User: What surface does this nanobody cover on its target, a bacterial GYD family protein?

Target: MAVYFITETNTREAMLTVKEAPARSGGVPDLARKHGLEILEWFFTTGEFDFIMKVESPDEESVAVFAMALRRSGNVTVSVLKAYEPSAWAELVGRL

Starting nanobody: EVQLVESGGGLVQAGGSLRLSCVASGITVEKQLLAWYRQPPGNERDWVATIVKERTKYADSVKGRFTVSRDNAKNTLYLQMNSLEPEDTATYYCWDWFWDIWGQGTLVTVSS

Model: It covers a helical stretch around target Met15 and Val18, loops bearing Asn10 and Gly26, and a strand surface with Trp42, Phe44, Asp50 and Phe51. Numbering is sequential along each chain, with no antibody scheme. Every structure and change in binding here is computed rather than measured.

User: The first variant gives the binder tryptophan in place of Arg55, glutamate in place of Lys57 and serine in place of Asp100. It binds about as well as the start: true or false?

Model: False; it is predicted to bind better and becomes the reference, the design to beat. In CDR2, Arg55 sat near target Arg12, a like charge. Trp55 removes that likely repulsion and lies against target Thr11, Arg12 and Met15, while Glu57 keeps contact with Met15. In CDR3, Ser100 adds a hydrogen bond to the backbone of target Arg24. Any of these may contribute.

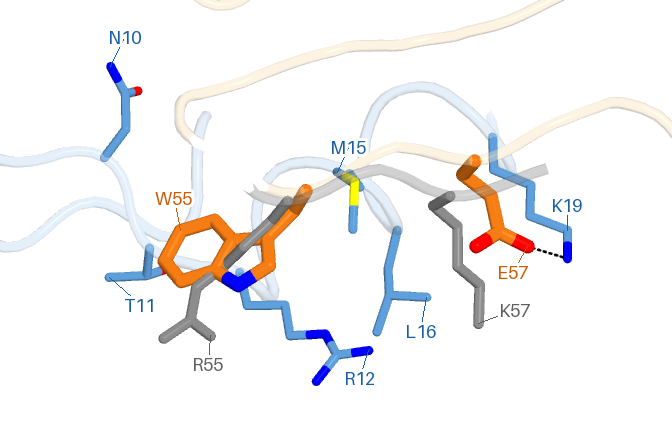
Tryptophan in place of Arg55 and glutamate in place of Lys57 near target Arg12 and Met15, with old side chains gray, new ones orange and target residues blue. Here and below, any dashes link polar atoms that lie close in one sampled model; the discussion ignores those that don't recur across predictions.

User: How do serine in place of Gln32 and phenylalanine in place of Trp99 compare with that reference?

Model: The variant probably outperforms it, and both mutations carry forward. In CDR1, Ser32 gives up most of the glutamine's contact with target Phe44, though binder Ile27 regains contact there. Phe99 meets target Pro29 and Trp42 as tryptophan did, so a smaller ring seems sufficient. The contacts do not clearly explain the gain.

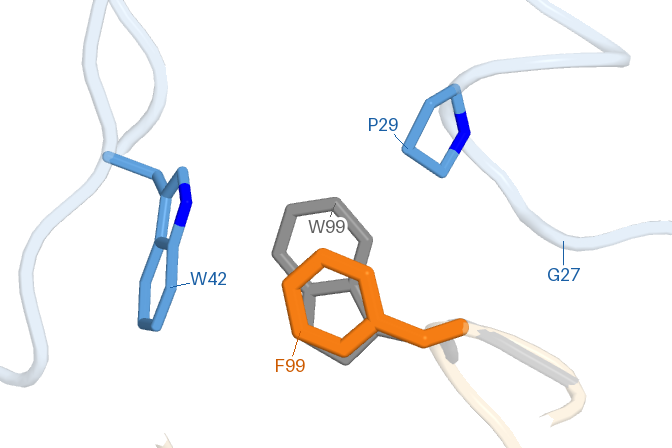
Phenylalanine in place of Trp99, beside target Pro29 and Trp42.

User: What would you expect from valine in place of Ile27, threonine in place of Val52 and proline in place of Phe98?

Model: Expect much weaker binding. The pose shifts, and although Val27 still meets target Phe44, Thr52 loses target Asn10 and Met15. Phe98 nestled among target Val28, Pro29, Phe51 and Met53, forming a backbone hydrogen bond with Val28. Proline, which has no amide hydrogen, loses that bond and reaches only target Phe44 and Phe51.

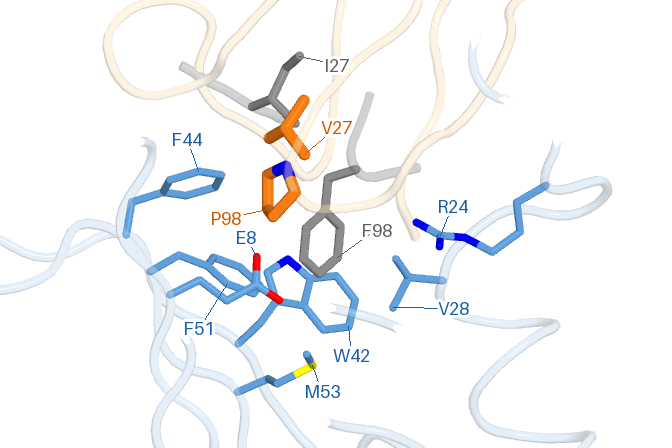
Proline in place of Phe98 and valine in place of Ile27, with target Val28, Phe44, Phe51 and Met53.

User: Aspartate in place of Trp55 with glutamate in place of Trp95 leaves binding about equal. True or false?

Model: False; predicted binding is far worse, and no reliable complex emerges. Trp55 covered target Thr11, Arg12 and Met15, and Trp95 in CDR3 met target Val18 and Ala23. Small acids are presumably poor substitutes for those broad rings.

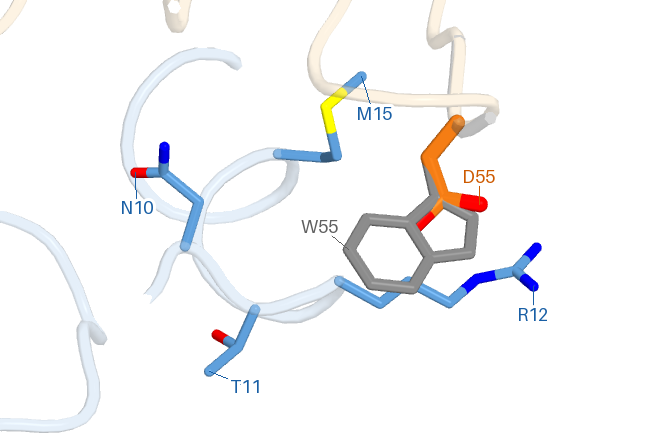
Aspartate in place of Trp55, laid onto the reference pose near target Arg12 and Met15.

User: Evaluate lysine in place of Thr28 with serine in place of Phe99.

Model: It probably falls far below the reference. The binder shifts, and Lys28 loses the threonine's contact with target Phe44. Ser99 makes a backbone hydrogen bond with target Gly27, which seems a poor trade for a ring against target Pro29 and Trp42.

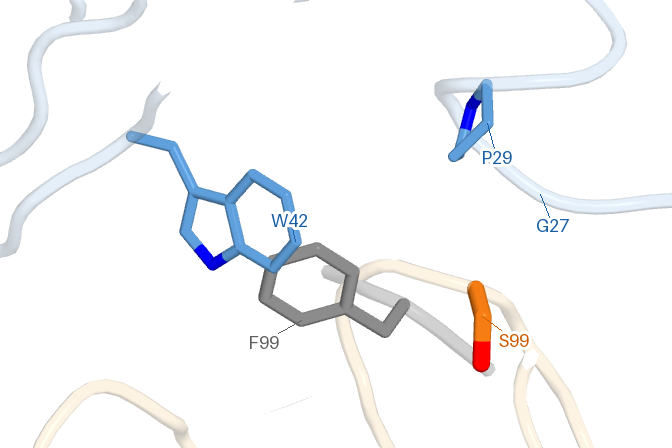
Serine in place of Phe99, near target Gly27, Pro29 and Trp42.

User: What should happen with lysine in place of both Gly26 and Ser100?

Model: Much weaker binding is likely. Lys26 in CDR1 turns a marginal contact with target Trp42 into a closer one with a backbone hydrogen bond. Lys100 reaches target Val28 and Ser73, but both it and binder Trp97 lose the hydrogen bonds to target Arg24. A long side chain may unsettle this part of CDR3.

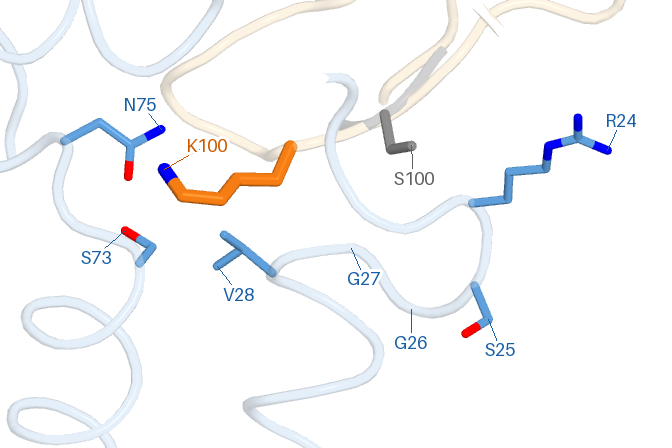
Lysine in place of Ser100, near target Arg24, Val28 and Ser73.

User: True or false: arginine in place of Thr28 and Leu33, with glycine in place of Phe99, matches the reference.

Model: False; it is predicted to bind worse. Arg28 keeps target Phe44. Arg33 keeps the leucine's contacts with target Ala14 and Val18, adding a salt bridge to target Glu8 and hydrogen bonds to Asn10 and Gly74. Gly99, however, abandons target Pro29 and Trp42, which may outweigh those additions.

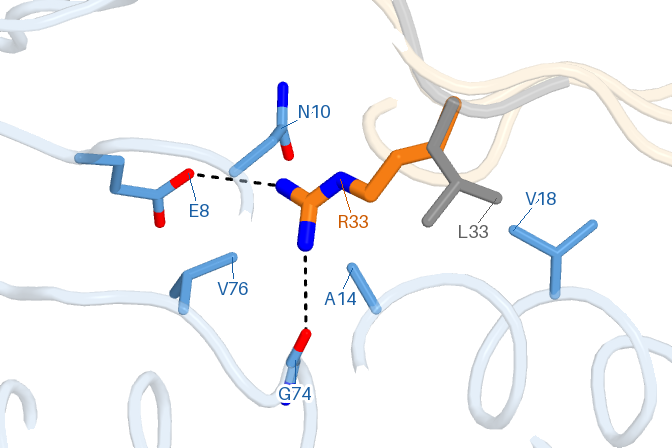
Arginine in place of Leu33, with target Glu8, Asn10 and Gly74.

User: How do serine in place of Gly26 and threonine in place of Val52 fare?

Model: They probably underperform the reference. Position 26 stays at the fringe of the interface. Thr52 only grazes target Asn10 and loses Met15, as does neighbouring binder Thr50. Threonine is about valine's size, so its polarity may be the problem.

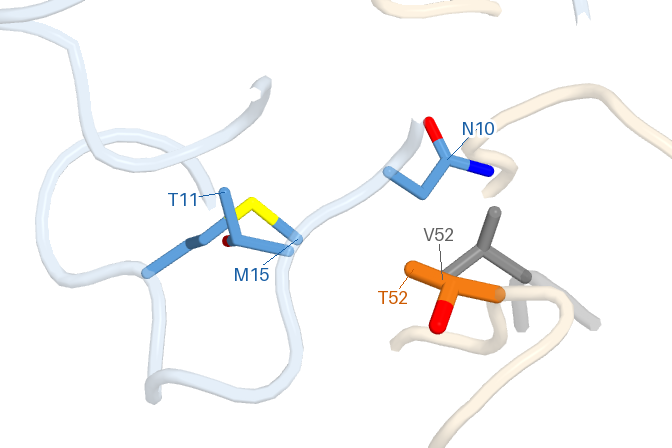
Threonine in place of Val52, near target Asn10 and Met15.

User: What would you expect of serine in place of Val52 and glutamine in place of Trp55?

Model: Weaker binding, most likely. Both original side chains rested on target Met15, whereas their polar replacements only skim that region. Binder Lys53 also loses its hydrogen bond to the backbone of target Asn10, suggesting a looser CDR2.

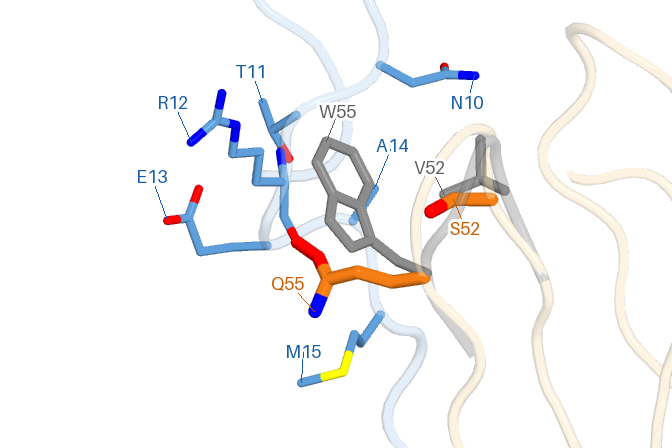
Glutamine in place of Trp55 and serine in place of Val52, near target Asn10, Arg12 and Met15.

User: Serine in place of Thr28 with valine in place of Phe99 binds about equally. True or false?

Model: False; the prediction is worse binding. Ser28 still meets target Phe44. Val99 keeps target Pro29 but misses Trp42, so hydrophobicity without a ring's reach may be insufficient.

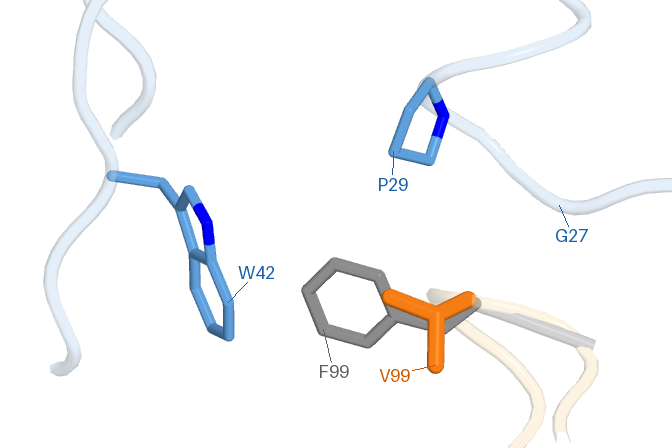
Valine in place of Phe99, beside target Pro29 and Trp42.

User: Evaluate lysine in place of Ile27, histidine in place of Phe98 and methionine in place of Phe99.

Model: The variant probably does far worse, and its placement on the target is uncertain. It alters the hydrophobic contacts with target Phe44, Phe51, Met53 and Trp42 all at once, so no single mutation can be blamed.

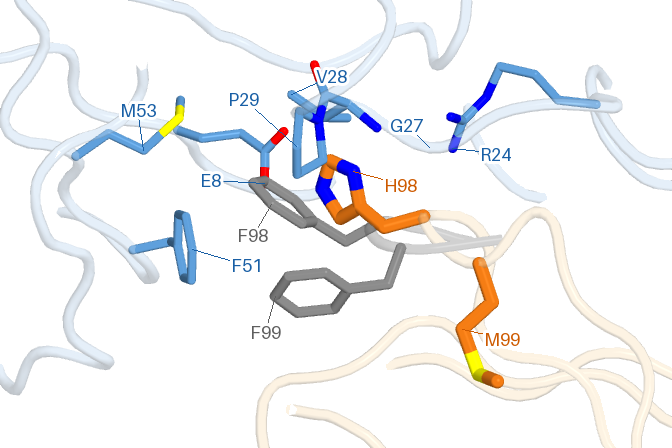
Histidine in place of Phe98 and methionine in place of Phe99, laid onto the reference pose near target Pro29, Phe51 and Met53.

User: What would valine in place of Thr50 and arginine in place of Trp97 do?

Model: Expect stronger binding, probably; this becomes the reference. Val50 in CDR2 keeps target Met15 and Val18, now with a wholly nonpolar side chain. Trp97 touched target Arg24, Val28, Gly74 and Val76, whereas Arg97 forms a salt bridge with target Glu8 and meets Thr17. Framework Tyr37 gains a hydrogen bond to the backbone of target Val18. Both mutations make chemical sense, but their effects cannot be separated.

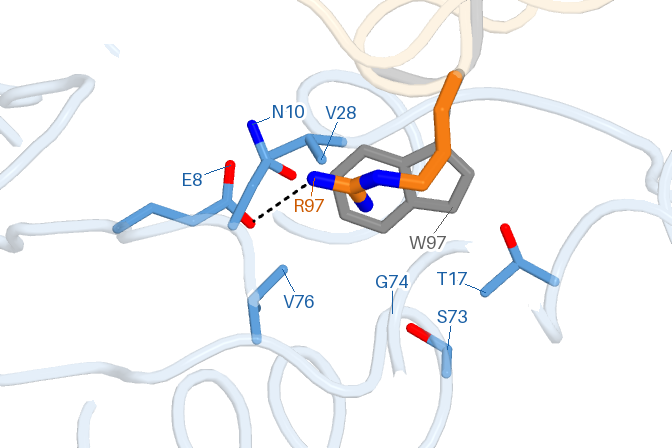
Arginine in place of Trp97, with target Glu8, Thr17 and Val76.

User: Leucine in place of Gly26 with valine in place of Phe98 equals this reference. True or false?

Model: False; it is predicted to bind worse. Leu26 gains a firmer contact with target Trp42, but Val98 retains only target Phe51 from the ring's pocket and loses the backbone bond with Val28. The salt bridge from binder Arg97 goes too, so Phe98 may help position its neighbour.

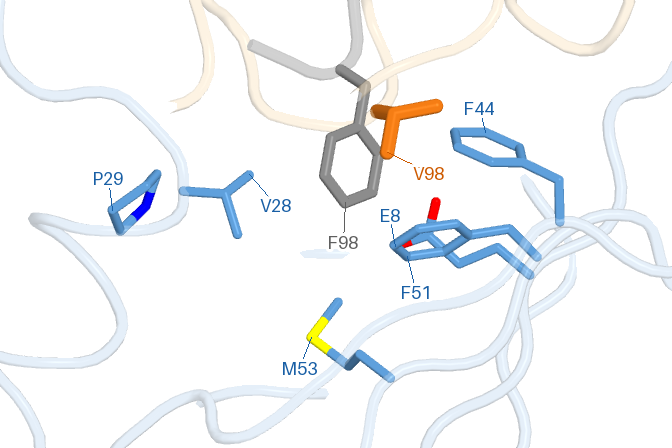
Valine in place of Phe98, among target Val28, Phe51 and Met53.

User: How do tyrosine in place of Trp55 and serine in place of Arg97 compare?

Model: They probably fall far short of the reference. Tyr55 keeps target Met15 but loses Thr11 and Arg12. Ser97 hydrogen-bonds to target Asn10 but cannot replace the salt bridge to Glu8, and binder Lys31 and Lys53 lose their own bonds to Asn10.

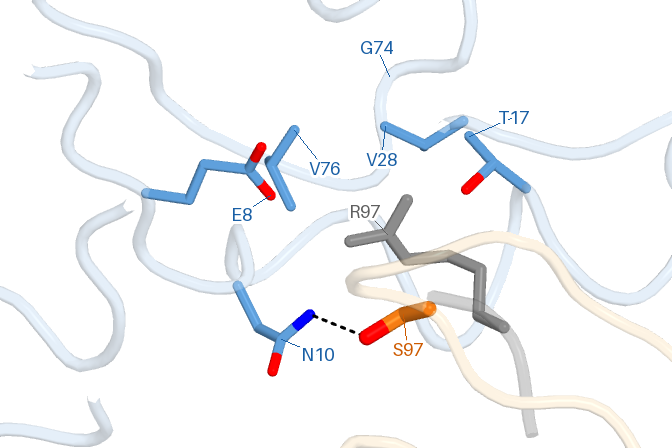
Serine in place of Arg97, near target Glu8, Asn10 and Thr17.

User: What do you expect from methionine in place of Gly26, tyrosine in place of Ala35 and asparagine in place of Phe99?

Model: Much weaker binding is predicted. Met26 remains peripheral. Tyr35 reaches beyond the alanine to target Met15, Val18 and the backbone of Ala14, but binder Trp47 and Val50 lose Val18, perhaps through crowding. Asn99 loses target Trp42 and only brushes Pro29.

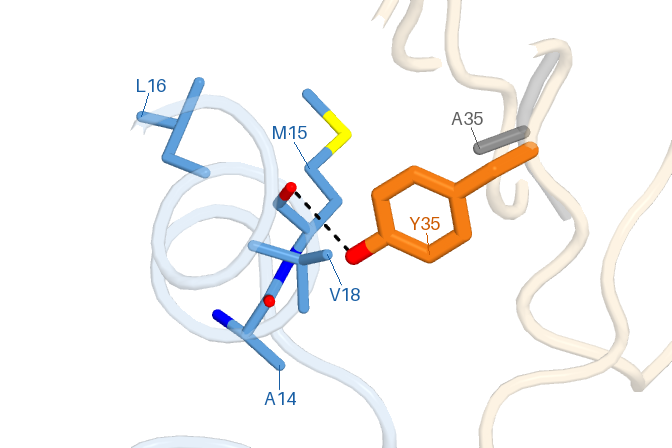
Tyrosine in place of Ala35, near target Ala14, Met15 and Val18.

User: True or false: isoleucine in place of Val52 with arginine in place of Ser100 leaves binding about the same.

Model: False; predicted binding is far worse. Ile52 keeps target Asn10 and Met15, though binder Lys53 loses its bond to Asn10. Arg100 leaves target Gly26 for a salt bridge with Glu8 and hydrogen bonds to Leu70 and Ser73. These contacts look favorable, but it may compete with binder Arg97, which loses target Thr17.

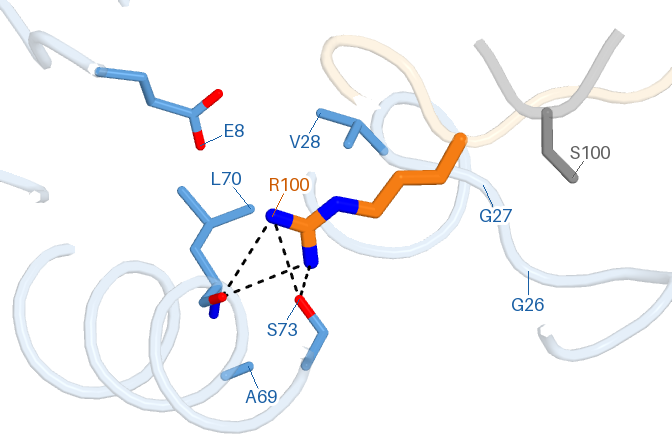
Arginine in place of Ser100, with target Glu8, Leu70 and Ser73.

User: Evaluate arginine in place of Val52 with serine in place of Glu57.

Model: It probably underperforms by a wide margin. Arg52 leaves target Met15 and pairs with target Asp50, while binder Lys53 loses that same salt bridge, so little seems gained. Ser57 gives up both target Met15 and the salt bridge that glutamate makes with target Arg12 in the reference.

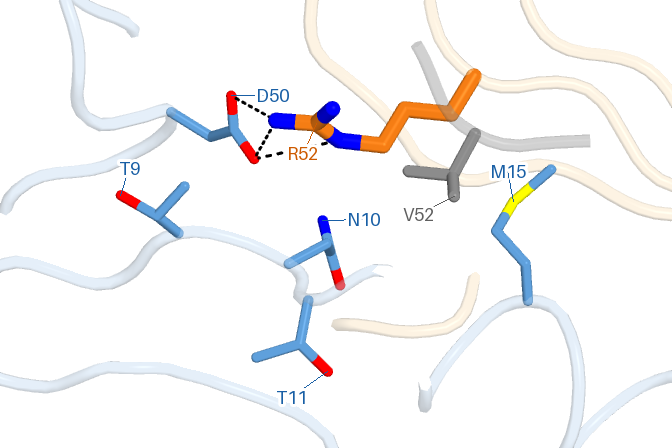
Arginine in place of Val52, near target Asn10, Met15 and Asp50.

User: What would you expect from proline in place of Val50 and leucine in place of Phe99?

Model: Expect far weaker binding, with no dependable pose. Proline may distort the strand that holds position 50 against target Met15 and Val18, and leucine lacks the ring that met target Pro29 and Trp42.

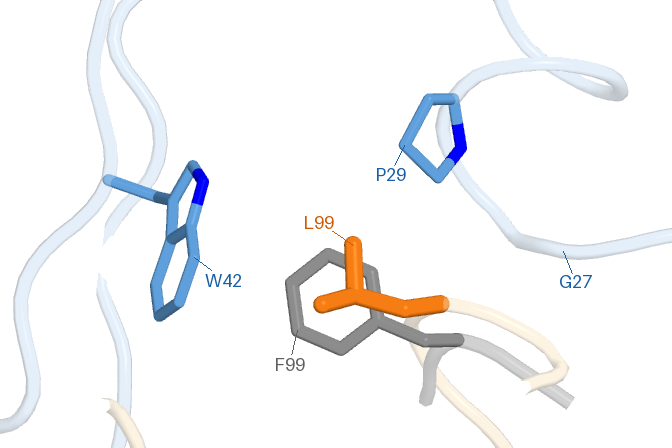
Leucine in place of Phe99, laid onto the reference pose near target Pro29 and Trp42.

User: Which design is best overall?

Model: The one carrying Ser32, Val50, Trp55, Glu57, Arg97, Phe99 and Ser100. It is predicted to bind far better than the start, and its modelled interface is confident.

Final nanobody: EVQLVESGGGLVQAGGSLRLSCVASGITVEKSLLAWYRQPPGNERDWVAVIVKEWTEYADSVKGRFTVSRDNAKNTLYLQMNSLEPEDTATYYCWDRFFSIWGQGTLVTVSS

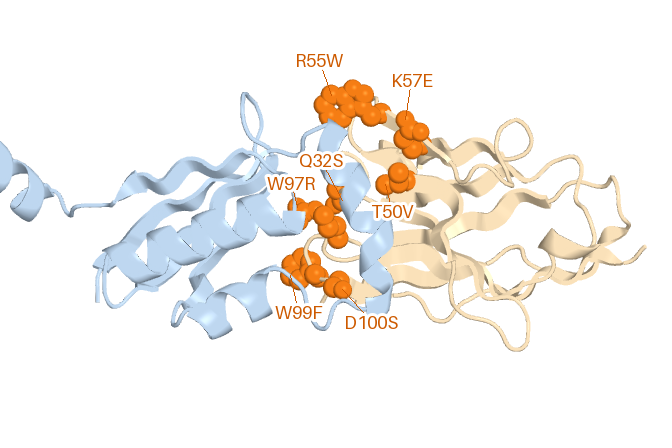
The whole final complex, with the target pale blue, the binder pale orange and side chains that differ from the start as orange spheres.

User: What does this target want from a binder?

Model: Mutations always came in groups, so each preference is an inference. In CDR3, the predictions favor Phe98 in the pocket of target Val28, Phe51 and Met53, an aromatic ring at 99 against target Pro29 and Trp42, and a small serine at 100. Around target Met15, they favor valines at binder positions 50 and 52 and a broad tryptophan at 55. Binder Ile27 and Thr28 cover target Phe44, while framework Tyr37 and Trp47 cover target Val18.

They also favor well-placed charges: binder Arg97 with target Glu8, binder Glu57 with target Arg12, and binder Lys31 and Lys53 with target Asp50. They argue against losing the rings at 98 and 99, replacing Val52, shrinking Trp55 or putting a long positive side chain at 100. An extra salt bridge is no guarantee of better predicted binding when established contacts are lost along with it.